The target is coatomer subunit epsilon from Endopterygota, and the binder is an 83-residue minibinder.

Target sequence: MGGEKLQDAYYIYQELVDKYGSTPLLLNGQAVTFMGQGKYEEAEAALQEAIDKDAKYPDTLVNMIWLNRHLGKSEIANRYLSQLRDTHSEHPYIKELDQKLDEFRHICKQYLPSRQTIEE
Starting binder sequence: SNEKYFALLEMFLDEARETLEEEAKEEGYSPKEIEAILDAFDAIAEEIIDEAKREGIKSFSDLEKMIDKAIDKLKPMIKRFFQ

A model of the two together, with the target as the first chain:
């Protein structure tokens, strides 16, 4: 997203927050705008406020995963992924991820030869 | 946004890497053998990530296709690596 479009998005979200308050939906929109601008501290603050208002809002969990992976904080990102799996097991992102990981595990089981070369 | 799909692709690749490591350990491979196949995994994962950066992941369907492509590239590597 170009810098001018990110600036427009920033003002649009601010106007909506002024009108409706800081809902999880709007906070997530602000966070995505901040991340596009490279303003990662501001994005984290917006997402934390979204967590405070609704700790289970799926967009917040997804955006926290993205932010923390971008910052190299893999342990924190994995915690949010676990939370998304626990609270939104039917979420399309979780279903796709887990289905494909299961497929890949089956491939590993099928095609890795056993290293047990000496048995009775 | 499109960036969340990229994060999901990265998470798939990270967890797939862990899955390969776990399955190789269960089959009795040595730490050196595991390191070697994970290096091959990483090379393919880097290729997939670079493609995703160039093309963008603009929809859930695009994400599904990128994950399928990753699996399609990883499968023949796994089949032949220790043979």
């Amino acid at each position: 997203m170009g810098g001018e479009k990110l600036q427009d998005a920033y003002y649009i979200y601010q106007e909506l927050v002024d009108k409706y308050g800081s809902t999880p939906l709007l906070l997530n929109g602000q966070a995505v705008t901040f991340m596009g601008q490279g303003k990662y501290e501001e994005a984290e603050a917006a997402l934390q406020e979204a967590i405070d208002k609704d700790a289970k809002y799926p967009d917040t969990l997804v955006n926290m995963i993205w932010l923390n992976r971008h910052l190299g904080k893999s342990e924190i990102a994995n915690r949010y992924l676990s939370q998304l799996r626990d609270t939104h097991s039917e979420h399309p992102y979780i279903k796709e991820l887990d289905q494909k990981l299961d497929e890949f595990r089956h491939i590993c089981k099928q095609y890795l030869p056993s290293r047990q070369t000496i048995e009775e | 946004s499109n960036e969340k799909y990229f994060a999901l692709l990265e998470m798939f690749l990270d967890e797939a890497r862990e899955t390969l490591e776990e399955e190789a350990k269960e089959e009795g491979y040595s730490p050196k053998e595991i390191e070697a196949i994970l290096d091959a995994f990483d090379a393919i994962a880097e290729e997939i990530i670079d493609e995703a950066k160039r093309e963008g992941i603009k929809s859930f369907s695009d994400l599904e296709k990128m994950i399928d492509k990753a699996i399609d590239k990883l499968k023949p590597m796994i089949k032949r690596f220790f043979q």

Nothing here has been measured: the structures and the effects of every substitution are computed predictions.

The first variant is M11I/A16L, both in the binder's helix 1. M11I/A16L predicted binding outlook: likely negative. In the starting design, M11 packs against the target's I65, R69 and L81, while A16 sits against F104. I11 loses the R69 contact and L16 still reaches F104. Elsewhere, binder residues Y5 and L8 lose Y93, and F41 loses F104. Leucine is bulkier than alanine, so it may crowd this helix face, but the pair cannot be separated here. The starting design remains the running best.

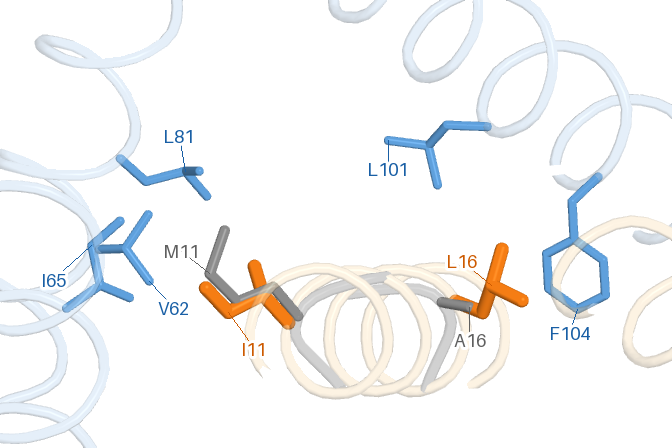
Close-up of M11I/A16L with the old side chains in gray, the new ones in orange and the target's residues, including I65, L81 and F104, in blue. Only one of the repeated predictions is pictured each time, with dashes for its possible hydrogen bonds; some don't hold up in repeat predictions, and the text doesn't count them.

The next variant changes one helix 1 residue, E10L. As for E10L, the binder is predicted to end up binding worse. E10 forms a salt bridge with the target's R69; L10 makes only slight contact with R69 and W66. The likely reason is that leucine has no charge to pair with the arginine. The substitution is not kept.

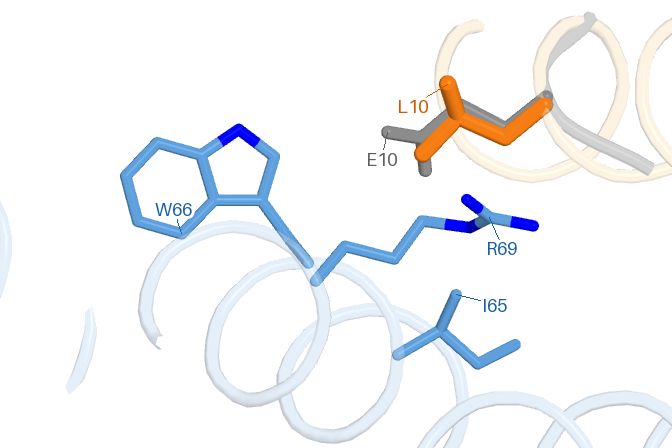
Close-up of E10L beside the target's I65, W66 and R69.

D14A/I71P pairs a helix 1 substitution with one in helix 3. The D14A/I71P variant is predicted to compromise affinity for the target severely. D14 starts in a salt bridge with R69, and A14 has no lasting contact with the target. I71 packs on K100, whereas P71 only grazes I107. The binder also shifts on the target, with F12 leaving K100 for L81 and R85. Proline fits poorly inside a helix, which may contribute, though the two substitutions are not tested apart. The running best stays as it is.

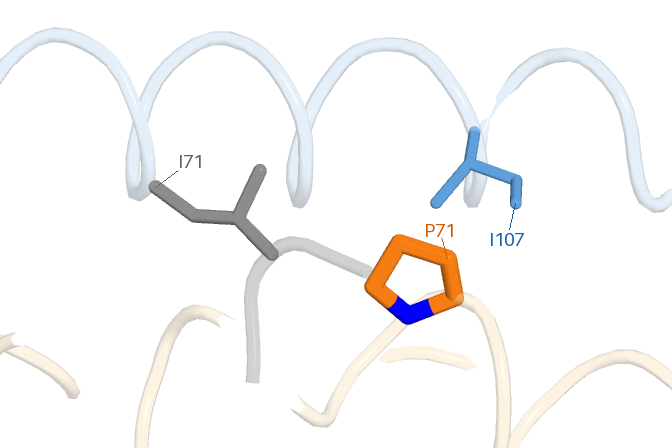
Close-up of I71P near the target's I107.

E10R/F82L returns to position 10 and adds a substitution in the binder's C-terminal loop. E10R/F82L predicted binding outlook: strongly negative. The salt bridge from E10 to the target's R69 is gone, and R10 makes only weak contact with W66. F82 packs on L112, while L82 packs on P113 instead. Placing a positive side chain where a negative one had faced an arginine is a plausible cause, but F82L may share the blame. Neither substitution is carried forward.

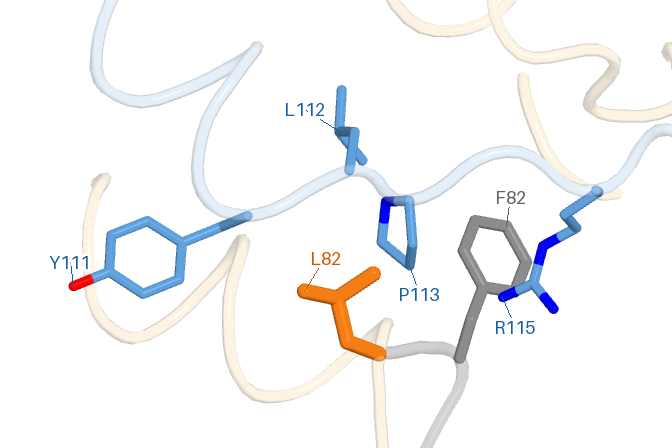
Close-up of F82L with the target's Y111, L112, P113 and R115.

D14P tests position 14 alone. As for D14P, the binder is expected to end up binding worse. The salt bridge between D14 and the target's R69 disappears, and P14 has no steady contact to replace it. Nearby, M11 gains packing on L97. The loss of the negative charge probably outweighs that gain. The running best is again unchanged.

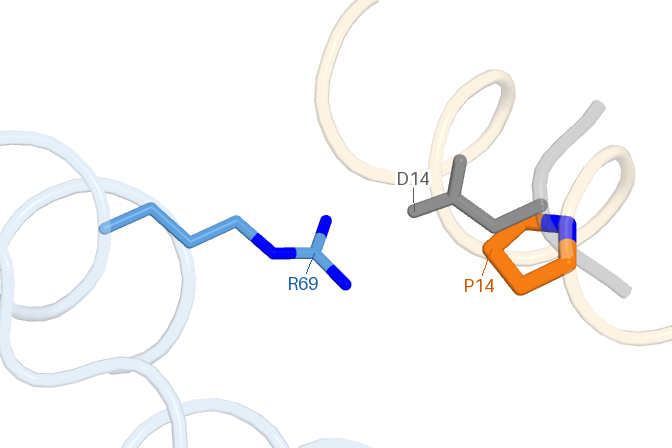
Close-up of D14P beside the target's R69.

T19V is a substitution further along helix 1. The T19V variant is predicted to boost affinity for the target. T19 packs on F104 and R105, and V19 packs on the same two residues. The contact list therefore does not show a difference, but valine replaces a polar hydroxyl with a methyl group, which may suit the aromatic F104 better. T19V is carried forward into the running best.

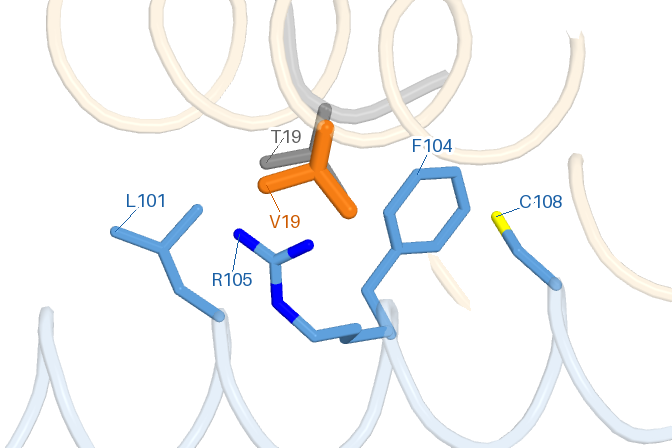
Close-up of T19V among the target's L101, F104, R105 and C108.

D14E keeps the charge at position 14 and lengthens the side chain. D14E predicted binding outlook: likely neutral. E14 keeps the salt bridge with the target's R69, which fits the idea that a negative charge is what matters here. E3 gains a hydrogen bond to W66, while D68 comes close to the like-charged E96. The substitution is not adopted.

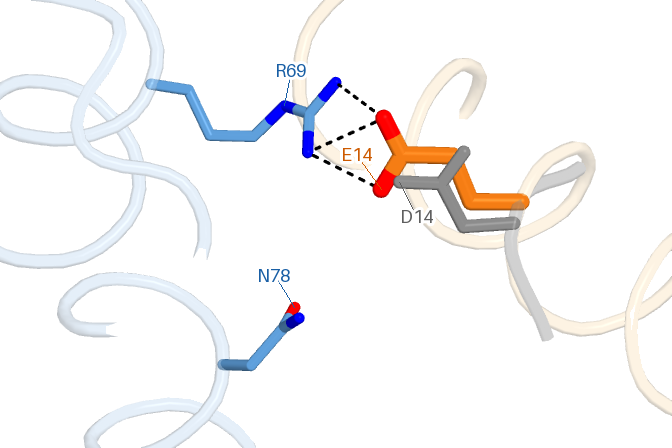
Close-up of D14E near the target's R69 and N78.

L8F/E10R changes two helix 1 residues. As for L8F/E10R, the binder is predicted to end up binding about as well as before. L8 packs on the target's Y93, and F8 covers both Y93 and I65. R10 replaces a salt bridge to R69 with two like charges close together. The larger aromatic side chain may offset that repulsion, but neither substitution is isolated. The running best keeps L8 and E10.

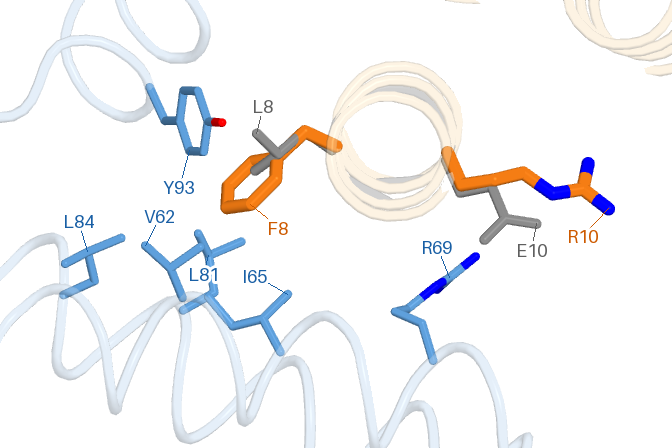
Close-up of L8F/E10R with the target's I65, R69, Y93 and neighboring residues.

M11I/K75M joins a substitution in helix 1 to one in helix 3. The M11I/K75M variant is predicted to boost affinity for the target. M11 packs on R69, N78 and L81; I11 keeps R69 and L81 and exchanges the polar N78 for L97. At position 75, both lysine and methionine pack on I107 and Y111. An uncharged side chain may be better matched to those two residues, although the gain belongs to the pair. Both substitutions enter the running best, alongside V19.

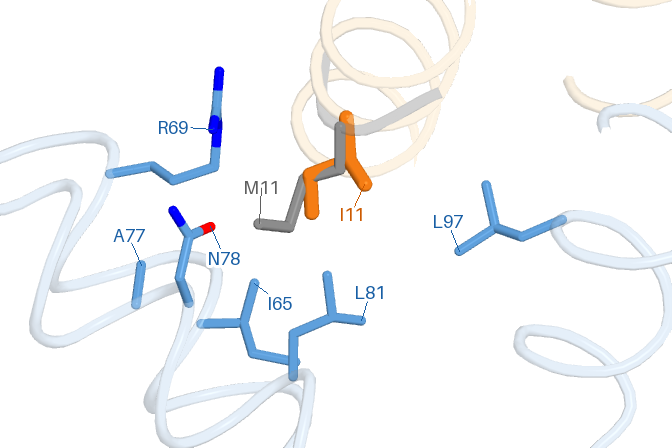
Close-up of M11I with the target's I65, R69, N78, L81 and L97.

E23W/I71Q affects helix 1 and helix 3. E23W/I71Q predicted binding outlook: likely negative. E23 forms salt bridges with the target's R105 and K109. W23 has neither, though it still packs on C108 and K109 and adds L112. Q71 gives up packing on K100 for a side-chain hydrogen bond to that residue's backbone. Two further salt bridges, from E22 to R105 and from E26 to K109, are also lost. Losing negative charge beside a positive patch probably hurts, with the share due to I71Q unknown. The running best is not altered.

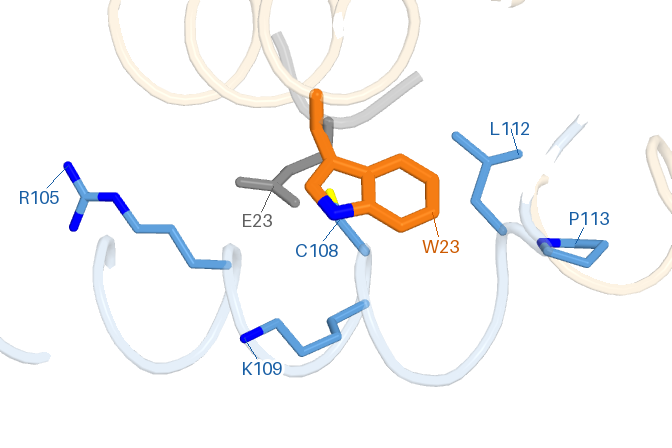
Close-up of E23W around the target's R105, C108, K109, L112 and P113.

L74A trims a helix 3 side chain. As for L74A, the binder is expected to end up binding about as well as before. L74 packs on F104, and the smaller A74 still does so. A7, in helix 1, loses its packing on W66. The retained F104 contact is consistent with little change, but the smaller side chain brings no advantage and is not kept.

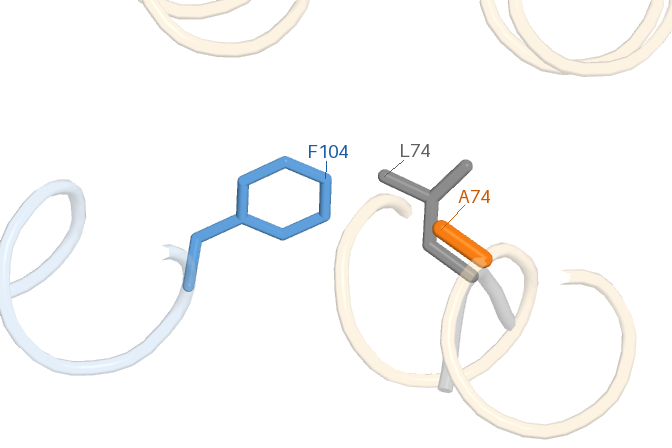
Close-up of L74A against the target's F104.

E3D/E27K alters both ends of helix 1. The E3D/E27K variant is predicted to spare affinity for the target. D3 preserves what E3 does: a hydrogen bond from its backbone to W66, plus packing on that residue. K27 adds side-chain hydrogen bonds to the backbone of K109 and L112, and more packing there. The extra contacts bring no predicted gain, perhaps because lysine adds positive charge near K109 and R115. The running best retains both glutamates.

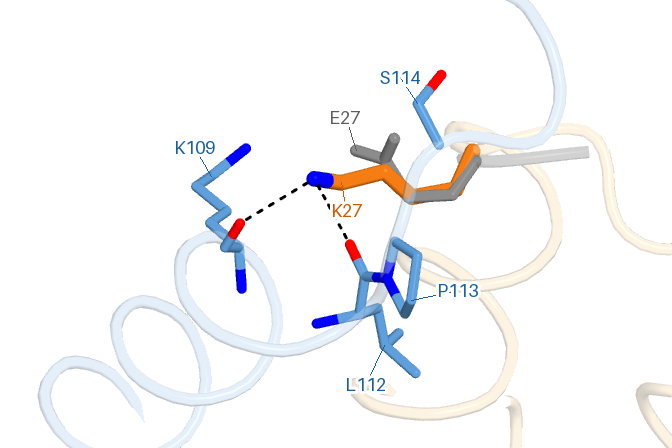
Close-up of E27K with the target's K109, L112, P113 and S114.

K4I/A7M places two larger hydrophobic groups near the start of helix 1. K4I/A7M predicted binding outlook: likely positive. K4 packs on V62 and hydrogen-bonds to Y93; I4 gives up that bond and packs on V62, W66 and Y93. A7 touches W66 alone, while M7 reaches I65, W66 and R69. The wider hydrophobic cover is a reasonable explanation, though credit cannot be divided between the two. Both are carried forward.

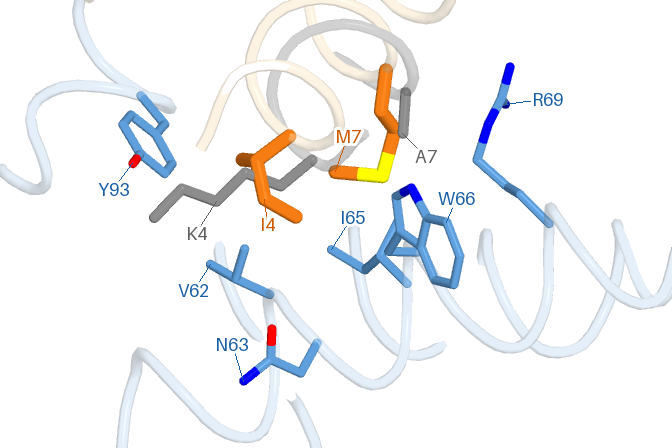
Close-up of K4I/A7M over the target's V62, I65, W66, R69 and Y93.

L8E puts a charge between those two positions. As for L8E, the binder is predicted to end up binding much worse. L8 packs on Y93. E8 still touches Y93, adds V62 and makes a backbone hydrogen bond to Y93, but its neighbors move: E3 and I4 lose W66, and I4 also loses Y93. A charged side chain is probably a poor match for this largely hydrophobic surface. The running best keeps L8.

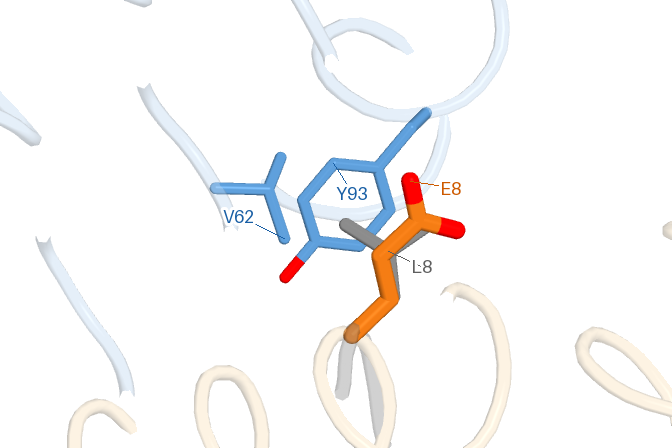
Close-up of L8E beside the target's V62 and Y93.

E15K/E23Y removes two negative charges from helix 1. The E15K/E23Y variant is predicted to spare affinity for the target. K15 loses the salt bridge to R85 but still packs on L101. Y23 loses the salt bridges to R105 and K109, yet packs on C108, K109 and L112 and hydrogen-bonds through its side chain to the backbone of L112. These new contacts may compensate for the lost charge pairs. Neither substitution is adopted.

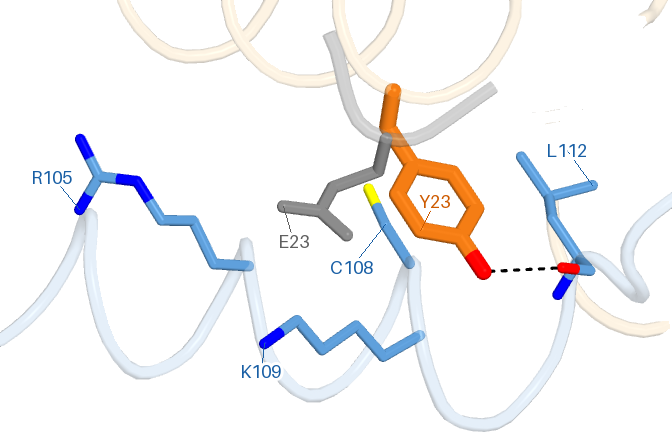
Close-up of E23Y with the target's R105, C108, K109 and L112.

Y5H/D68E modifies helix 1 and helix 3. Y5H/D68E predicted binding outlook: likely neutral. H5, also aromatic, packs on Y93 as Y5 does. E68 loses the salt bridge to K100 and remains near the like-charged E103. F82 gains packing on P113, which may help balance that loss. The running best does not change.

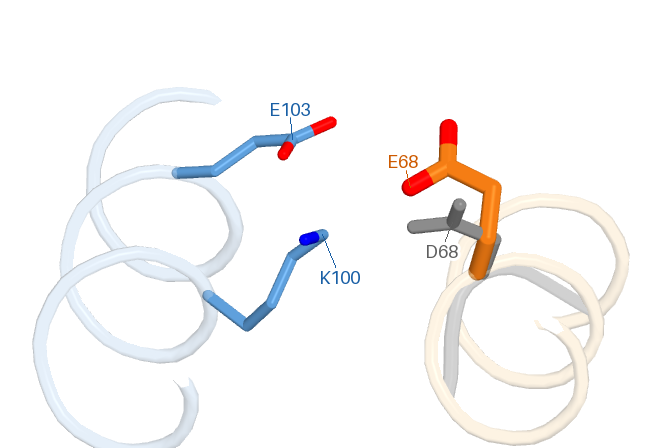
Close-up of D68E between the target's K100 and E103.

The overall best is therefore the starting design with K4I, A7M, M11I, T19V and K75M. It is predicted to bind far better than the start.

Final binder sequence: SNEIYFMLLEIFLDEAREVLEEEAKEEGYSPKEIEAILDAFDAIAEEIIDEAKREGIKSFSDLEKMIDKAIDKLMPMIKRFFQ

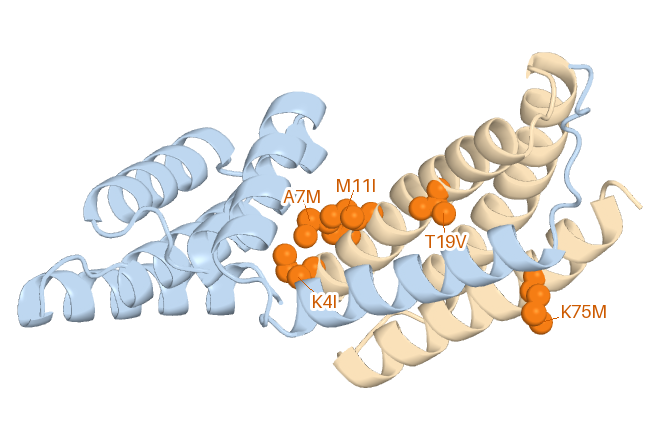
The whole final complex, with the target in pale blue, the binder in pale orange and the side chains that differ from the start shown as orange spheres.

Taken together, the predictions favor a binder whose helix 1 carries much of the interface, with support from helix 3. Positions 4, 7 and 8 face a surface built around V62, I65, W66 and Y93, and call for hydrophobic side chains; a charge at 8 is strongly disfavored. Position 19, against F104, favors valine over threonine. Isoleucine at 11 and methionine at 75 look favorable as a pair, but M11I also appears in a losing pair, so its own effect is unsettled.

Position 14 needs a negative charge facing R69, and aspartate or glutamate serves. Glutamate at 10 is also the safer choice: leucine is predicted to be worse, while arginine does badly in one pair and is tolerated beside L8F. Glutamate at 23 suits R105 and K109, although tyrosine is tolerated when paired with E15K. Proline is best avoided at 14 and, with less certainty, at 71. Extra contacts alone are not a reliable guide, as E27K and L8E both show.